# Shaping an antibody interface on an Electrothrix protein

A lone tyrosine projects from a helix in the binding site of our target, the MJ0042 family finger-like domain-containing protein from Electrothrix. The binder is an antibody Fv. All structures and binding effects here come from evaluating computer-generated interfaces, not from measurement.

Target, possibly a single domain: MENKPAKPKIDFEIDDNANAALVISCGNCSTATKIPSEELSPDSHIKCSGCNYAFEITADDITAIKQYLDDAKKML

Starting Fv: VH: EVQLVESGGGLVQPGGSLRLSCAASGFTLSKYVMHWVRQAPGKGLEWVASILLRRGRTSYADSVKGRFTISADTSKNTAYLQMNSLRAEDTAVYYCARTGPGSKRILGATIFPYWGQGTLVTVSS VL: DIQMTQSPSSLSASVGDRVTITCRASQSIPFFVAWYQQKPGSAPSLLIYSAFTLQSGVPSRFSGSRSGTDFTLTISSLQPEDFATYYCQQGFSFTTFTFGQGTKVEIK

Computed backbone of the complex, before any changes:
Amino acid sequence: MENKPAKPKIDFEIDDNANAALVISCGNCSTATKIPSEELSPDSHIKCSGCNYAFEITADDITAIKQYLDDAKKML
Amino acid sequence: EVQLVESGGGLVQPGGSLRLSCAASGFTLSKYVMHWVRQAPGKGLEWVASILLRRGRTSYADSVKGRFTISADTSKNTAYLQMNSLRAEDTAVYYCARTGPGSKRILGATIFPYWGQGTLVTVSS
Amino acid sequence: DIQMTQSPSSLSASVGDRVTITCRASQSIPFFVAWYQQKPGSAPSLLIYSAFTLQSGVPSRFSGSRSGTDFTLTISSLQPEDFATYYCQQGFSFTTFTFGQGTKVEIK
Repeated sequence: MENKPAKPKIDFEIDDNANAALVISCGNCSTATKIPSEELSPDSHIKCSGCNYAFEITADDITAIKQYLDDAKKML
Repeated sequence: EVQLVESGGGLVQPGGSLRLSCAASGFTLSKYVMHWVRQAPGKGLEWVASILLRRGRTSYADSVKGRFTISADTSKNTAYLQMNSLRAEDTAVYYCARTGPGSKRILGATIFPYWGQGTLVTVSS
Repeated sequence: DIQMTQSPSSLSASVGDRVTITCRASQSIPFFVAWYQQKPGSAPSLLIYSAFTLQSGVPSRFSGSRSGTDFTLTISSLQPEDFATYYCQQGFSFTTFTFGQGTKVEIK
């Protein structure tokens, strides 16, 4: 399917050791890609581990996501 | 199944007090952020207060700070909103709400998939 | 605080119309937006979270989209049961929670 209309399902994890990760379920192939927060940088190019589809996540988005994950560690 | 049931609403004079209760079932209240959200007649939704009992955290909207206190009783699996120094503008339906699932998965920790039916508070002379 | 500016405040449409409701955030909040439907006399119900994801049981005629800090709820073919008020809500902050002002959708 060209111009995939399906949007990813985006979730986040914080484990028992306070390790945070972005979890993206691909809208094309449903593969979940898990990215530890320490591996996220504004220069990251995030692709589906199953079909290599490049997720449309900007540098500004990554910066805000890292802030969200840091806040979640403190608040939850 | 998750259920939230509010009670304690009624008619009260300005300057008076009421305590609202939110009885929760189907989950352990202390593990989730619990909220009160209110809606004045014919108006929109306004968040009021939040508690995460496990972390000892509370937060309040500026409009109610110093007058309202959110609390919870784990033995009764119930959250409360103590409302003091009530004003006419506090007249609203008060809903309790719970965030989405999960100590491990945190999607929805800041959104409200579960709501009670609401309880009406009328502040009038 | 993160403000959510919702428009229009009300609209009227016919069954079968495509309806679009817009919400603008006062700062970057990536995809952290939820949409709620509220029918008279009832509590709000969650329709969409993370800007795009339909809550379980929500009809596929509802969809969400994002362009920067502008978020859109779309009803592709309006049904009589979609008469309701719709609210957006920012899901980015853990300490303050902000709803849009609401959009009342009236069926002609």

H: and L: mark heavy- and light-chain residues, numbered sequentially along each chain; unprefixed residues are the target's. Each design is compared with the parent sequence, the best so far.

## Design 1

H:R57S, L:F32W and L:F94Y alter an arginine hydrogen-bonded to the Lys74 backbone and two rings touching Tyr68. Predicted affinity is lower. Both new rings gain hydrogen bonds, but L:Tyr94 loses Leu76 and H:Ser57 only grazes Met75, suggesting that lost packing outweighs them.

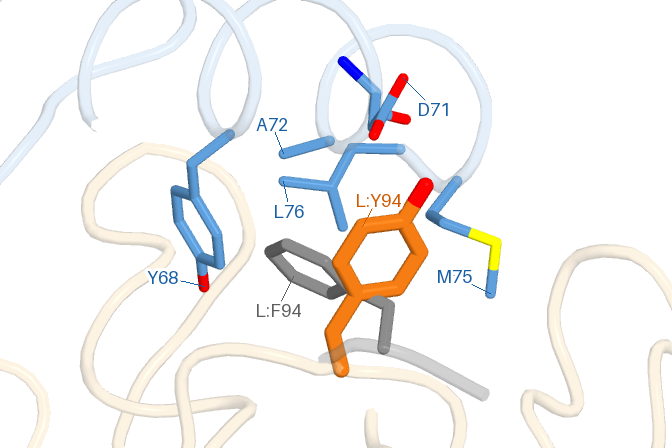
L:F94Y beside Tyr68, Met75 and Leu76, with the old side chain gray, the new orange and target residues blue. Throughout, dashed lines are the polar contacts of just the one model drawn; a bond that most other predictions lack is treated as absent in the text.

## Design 2

H:G102L adds a side chain where glycine has no steady contact. The design is predicted to bind better, and the substitution is kept. Leucine brushes the C-terminal Leu76, while H:Arg105 gains Val23 and H:Leu107 gains Phe12, so the benefit may be partly indirect.

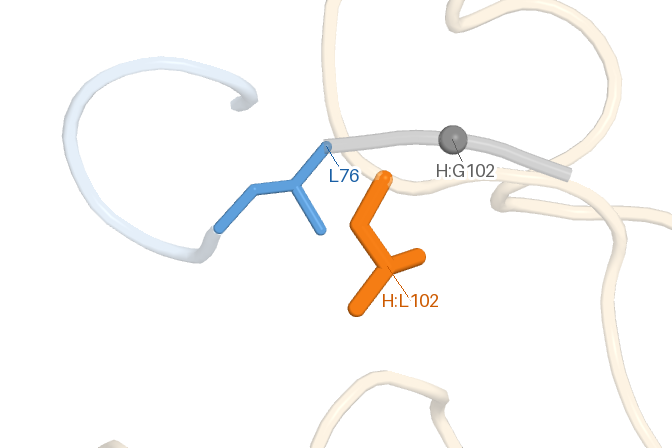
H:G102L near Leu76, with the old binder superimposed on the new pose.

## Design 3

H:R57Y, H:I106V and L:P30A change residues touching Met75, Phe12 and Ala64, respectively. Predicted affinity is about the same, so the parent sequence stays. Hydrogen bonds to Lys74 and Phe12 disappear, perhaps offset by gains such as an H:Arg105 salt bridge to Asp11.

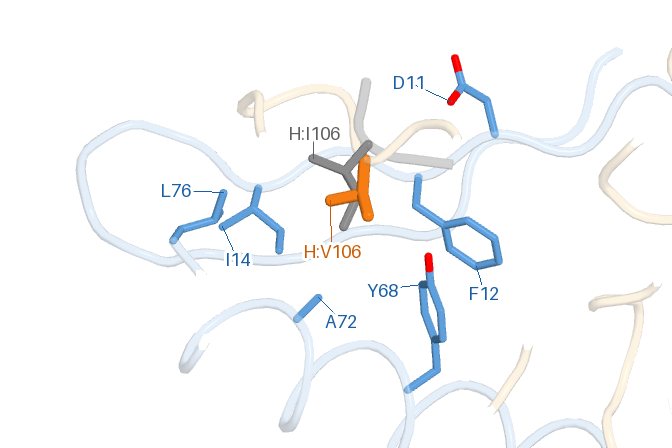
H:I106V among Phe12, Ile14, Tyr68 and Ala72.

## Design 4

H:A109P and L:F94L replace two partners of Leu76, while L:S50D replaces a serine hydrogen-bonded to the Ile10 backbone. This design greatly underperforms in silico. Those contacts vanish, the pose shifts, and H:Ile106 loses its backbone bond with Phe12. Rigid proline may distort CDR-H3, although its effect is not isolated.

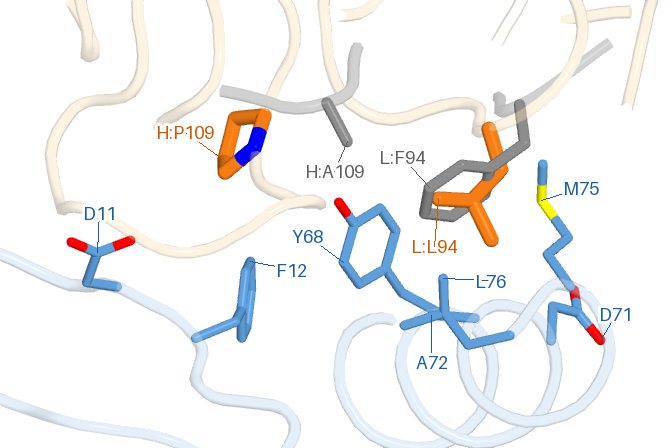
L:F94L and H:A109P with Phe12, Tyr68 and Leu76.

## Design 5

H:R54E and H:R55Y replace arginines bonded to the Leu76 backbone; L:F31P removes a ring against Ile10 and Ile57. Predicted affinity is far lower. No reliable pose emerges, but glutamate could plausibly repel the target's terminal carboxylate.

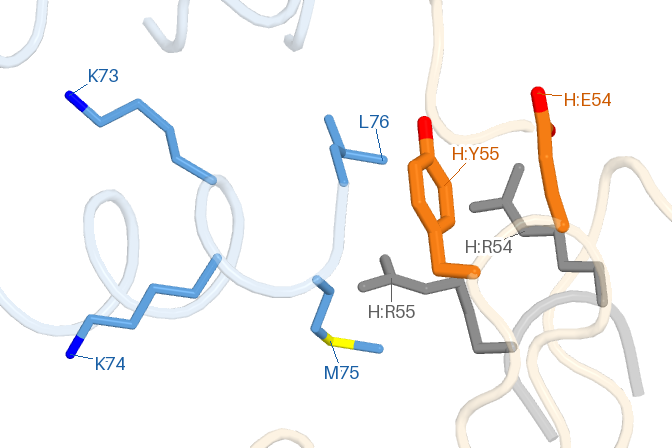
H:R54E and H:R55Y near Lys74, Met75 and Leu76.

## Design 6

H:L102D puts a charge where leucine grazes Leu76. The variant is predicted to bind worse. Aspartate makes no steady contact, and H:Arg105 loses Val23. A nonpolar group probably suits the neighborhood of Leu76 better.

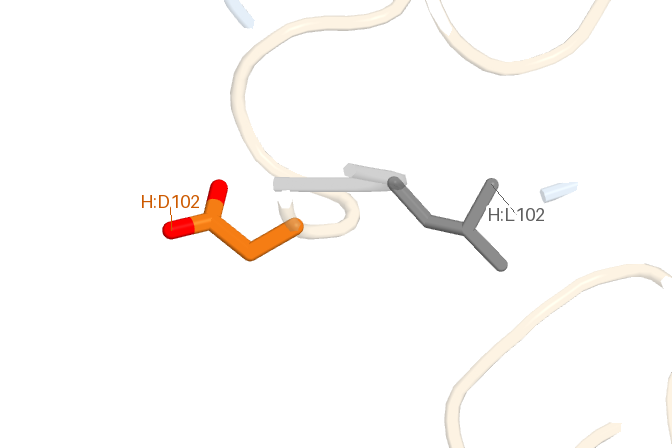
H:L102D, with the old binder superimposed on the new pose.

## Design 7

H:R57K alters the partner of Lys74, L:P30M that of Asp61 and Ala64, and L:F94N the ring spanning Tyr68, Asp71, Ala72, Met75 and Leu76. Predicted affinity is much lower. The complex cannot be modelled confidently, so blaming the lost ring remains conjecture.

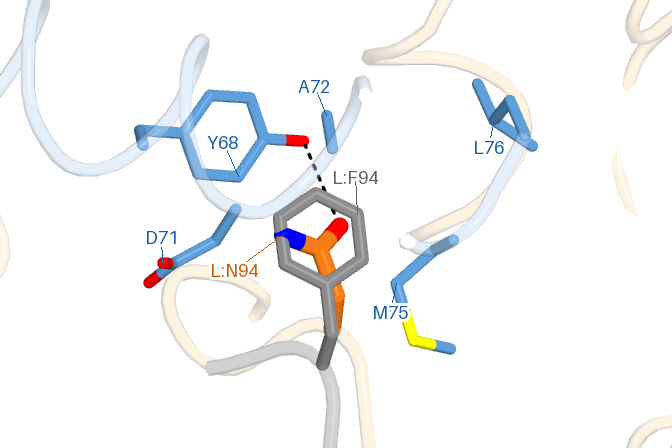
L:F94N with Tyr68, Ala72, Met75 and Leu76.

## Design 8

H:R105S replaces an arginine paired with Glu13, H:A109S an alanine against Leu76, and L:F32A a ring against Phe12 and Tyr68. The combination underperforms in silico. H:Ser105 hydrogen-bonds to Asp11 and H:Ser109 retains Leu76, but L:Ala32 disengages. Losing the salt bridge and the neighboring backbone bond to Ile14 may loosen CDR-H3.

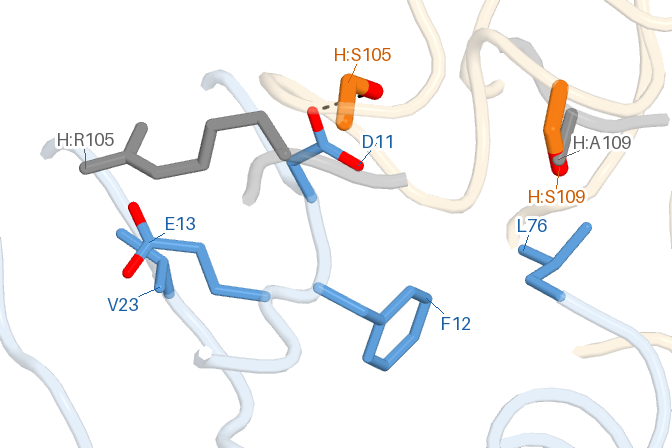
H:R105S and H:A109S with Asp11, Glu13 and Leu76.

## Design 9

H:L52F enlarges a residue skimming Met75 and Leu76, while L:F92W and L:F94L change two rings on Tyr68. The design is predicted to bind far worse. H:Phe52 packs more closely and L:Trp92 keeps its partners, but L:Leu94 misses Leu76 and H:Lys104 loses its Ile14 bond. Added bulk elsewhere apparently cannot compensate.

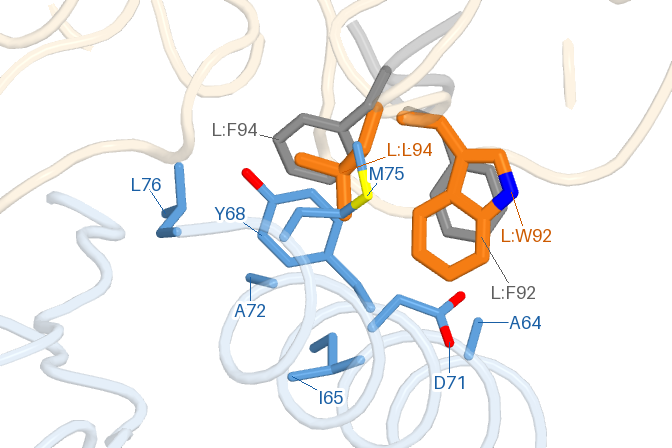
L:F94L and L:F92W along Ala64, Tyr68 and Leu76.

## Design 10

H:I106V and H:L107G trim residues lying against Phe12; L:F92Y adds a hydroxyl to the ring on Ala64 and Tyr68. Predicted affinity is higher, and all three carry forward. The trimmed residues keep their backbone bonds to Phe12 and Asp11, L:Tyr92 hydrogen-bonds to the Ala64 backbone, and H:Leu102 settles against Leu76. The new bond and closer fit may both contribute.

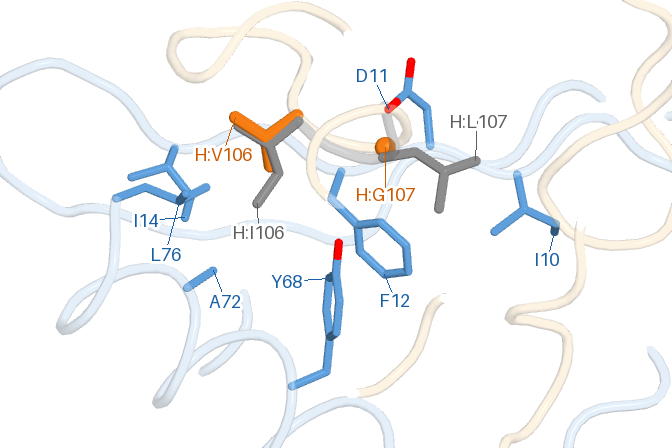
H:I106V and H:L107G beside Asp11, Phe12 and Ile14.

## Design 11

H:K31D changes a residue without steady contacts, H:K104R one paired with the Ile14 backbone, and L:F32N a ring on Phe12 and Tyr68. The result outperforms the parent sequence in silico and replaces it. H:Arg104 keeps the backbone bond and adds a salt bridge to Asp16, which may outweigh the sparser packing of L:Asn32.

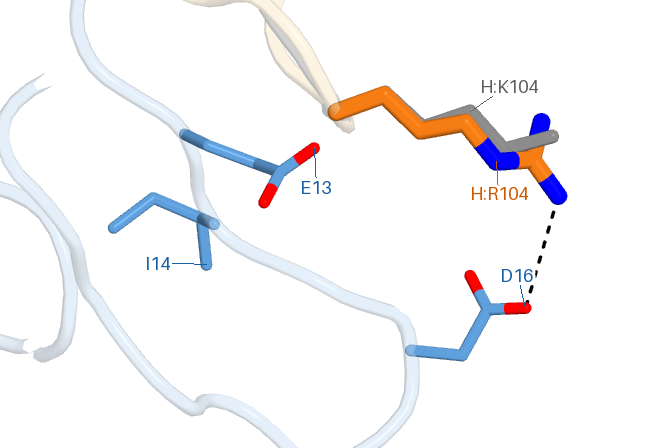
H:K104R with Glu13, Ile14 and Asp16.

## Design 12

L:P30Y, L:F52I and L:F94E alter contacts with Asp61, Ala64 and Ile65; with Lys7, Pro8 and Ile10; and with the Tyr68 helix, respectively. Predicted affinity is far lower. There is no dependable pose to interpret, though burying glutamate against a largely nonpolar patch near Asp71 is probably costly.

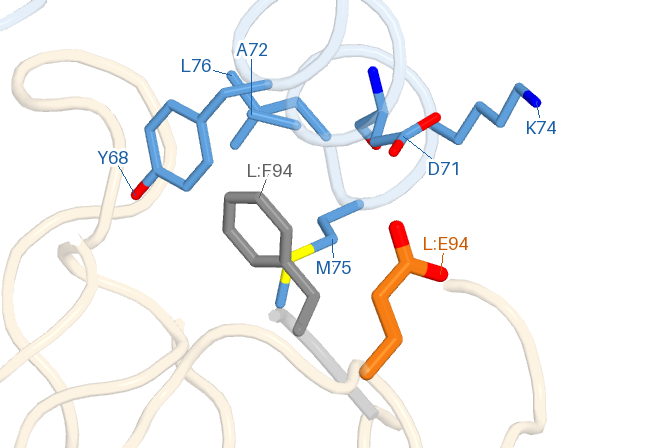
L:F94E with Tyr68, Asp71 and Met75.

## Design 13

H:R104Y, L:S50G and L:T53V replace the respective partners of Asp16, Ile10 and Lys9. This variant is predicted to bind worse. H:Tyr104 retains the Ile14 backbone bond and L:Val53 still meets Lys9, so the missing salt bridge and lost Ile10 contacts are likelier causes.

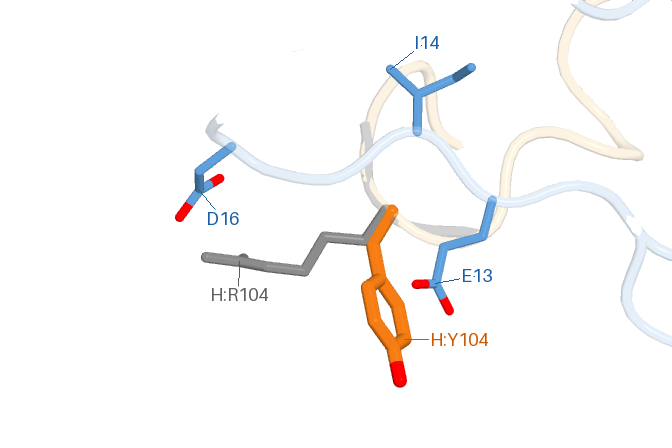
H:R104Y beside Glu13, Ile14 and Asp16.

## Design 14

H:S103T and L:G91T modify residues grazing Ile14 and Tyr68, and L:P30A shrinks the proline on Asp61, Ala64 and Ile65. Predicted affinity is essentially unchanged, and the parent sequence stands. Neither threonine gains contacts and alanine keeps only Ile65; extra heavy-chain packing on Leu76 may compensate.

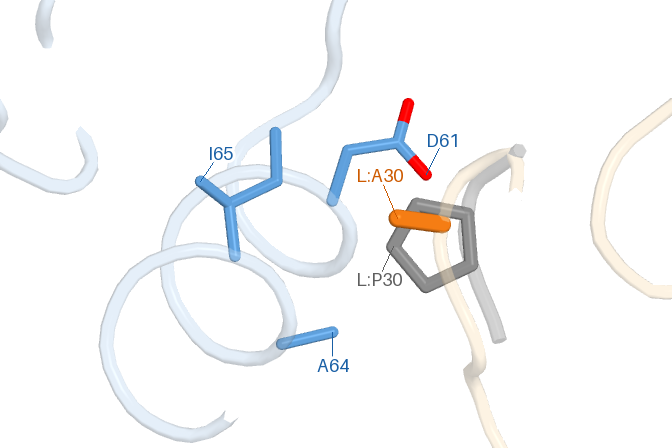
L:P30A with Asp61, Ala64 and Ile65.

## Design 15

H:T110I and L:N32Q change residues at the fringe of Tyr68, while L:Y92H replaces the tyrosine bonded to Ala64. The design underperforms in silico. L:Gln32 reaches Phe12 and Tyr68, but L:His92 loses steady contact and H:Arg104 trades Asp16 for Glu13. Losing the tyrosine's grip is a plausible cause.

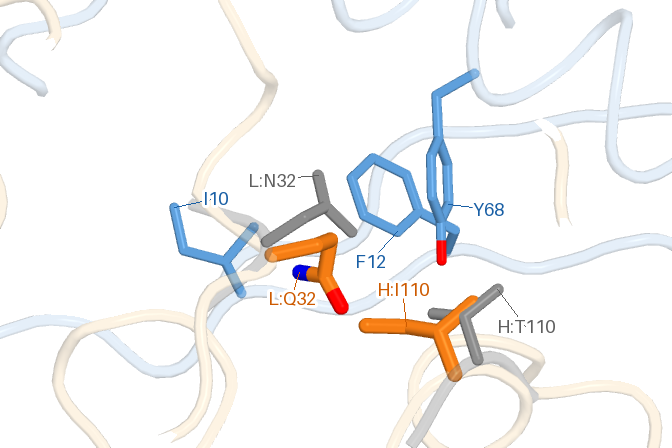
L:N32Q and H:T110I near Ile10, Phe12 and Tyr68.

## Design 16

H:R57I and L:Y92D replace residues bonded to the backbones of Lys74 and Ala64; H:S103Y enlarges a serine skimming Ile14. Predicted affinity is much lower. H:Tyr103 hydrogen-bonds to Asp16, but both earlier bonds disappear. L:Asp92 makes no steady contact, again suggesting that this helix face prefers a large nonpolar ring.

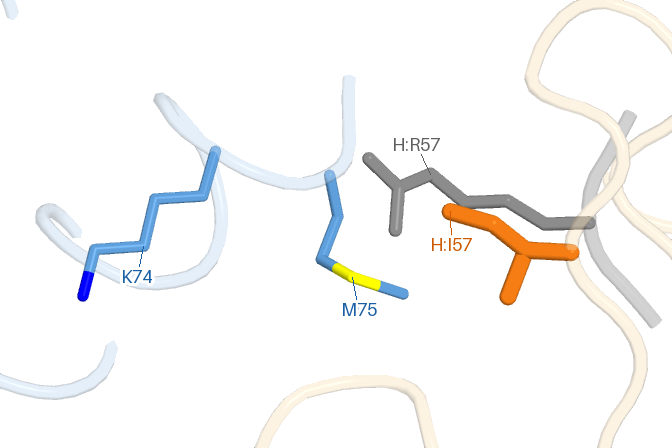
H:R57I beside Lys74 and Met75.

## Design 17

H:L102W and L:F94N replace two partners of Leu76, and L:G91W a glycine just reaching Tyr68. The combination is predicted to bind worse. L:Trp91 packs against Phe12 and Tyr68, but neither H:Trp102 nor L:Asn94 holds Leu76, which probably outweighs that gain.

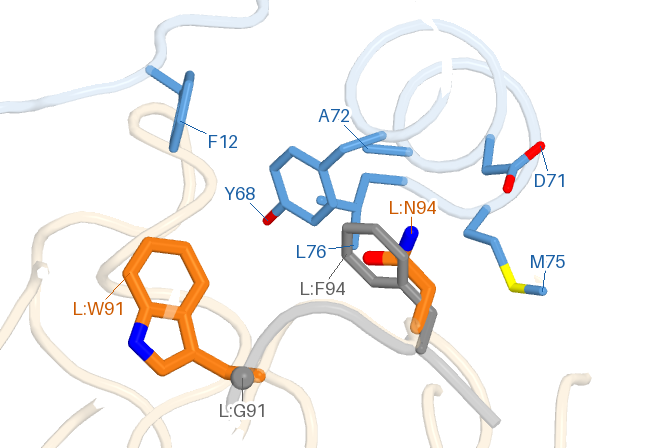
L:F94N and L:G91W with Phe12, Tyr68 and Leu76.

## Design 18

H:R105T, L:P30T and L:F52V change the respective partners of Glu13, Asp61 and the Lys7–Ile10 segment. The design underperforms by a wide margin in silico. H:Thr105 keeps only Asp11, L:Thr30 loses Asp61, and L:Val52 merely brushes Lys7 and Pro8. Losing a salt bridge and aromatic packing together likely loosens the hold on the strand.

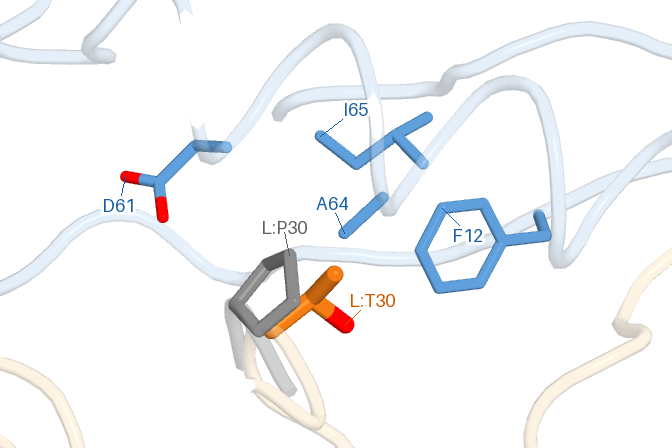
L:P30T near Asp61, Ala64 and Ile65.

## What the target wants

Design 11 is the best overall and is predicted to bind far better than the starting Fv. It carries H:K31D, H:G102L, H:K104R, H:I106V, H:L107G, L:F32N and L:F92Y.

Final Fv: VH: EVQLVESGGGLVQPGGSLRLSCAASGFTLSDYVMHWVRQAPGKGLEWVASILLRRGRTSYADSVKGRFTISADTSKNTAYLQMNSLRAEDTAVYYCARTGPLSRRVGGATIFPYWGQGTLVTVSS VL: DIQMTQSPSSLSASVGDRVTITCRASQSIPFNVAWYQQKPGSAPSLLIYSAFTLQSGVPSRFSGSRSGTDFTLTISSLQPEDFATYYCQQGYSFTTFTFGQGTKVEIK

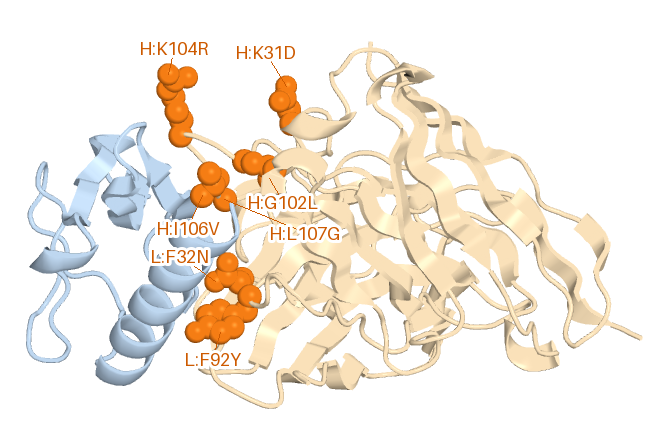
The final complex, with the target pale blue, the binder pale orange and substituted side chains as orange spheres.

The predictions favor a CDR-H3 whose backbone pairs with the Asp11–Ile14 strand. Arginines at H:104 and H:105 meet Asp16 and Glu13, while valine and glycine suffice at H:106 and H:107. Nearby, L:Phe31, L:Ser50 and L:Phe52 surround Ile10.

Along the helix, they favor L:Tyr92 and L:Phe94 against Tyr68, with CDR-H2 arginines bonding to the C-terminal backbone and H:Leu102 beside Leu76. Only that leucine's benefit is isolated; the other preferences are inferred from combined substitutions.

The predictions argue against aspartate at H:102, removing the CDR-H3 salt bridges, or placing smaller polar residues at L:92. Every design that replaces L:Phe94, even with tyrosine, has lower predicted affinity.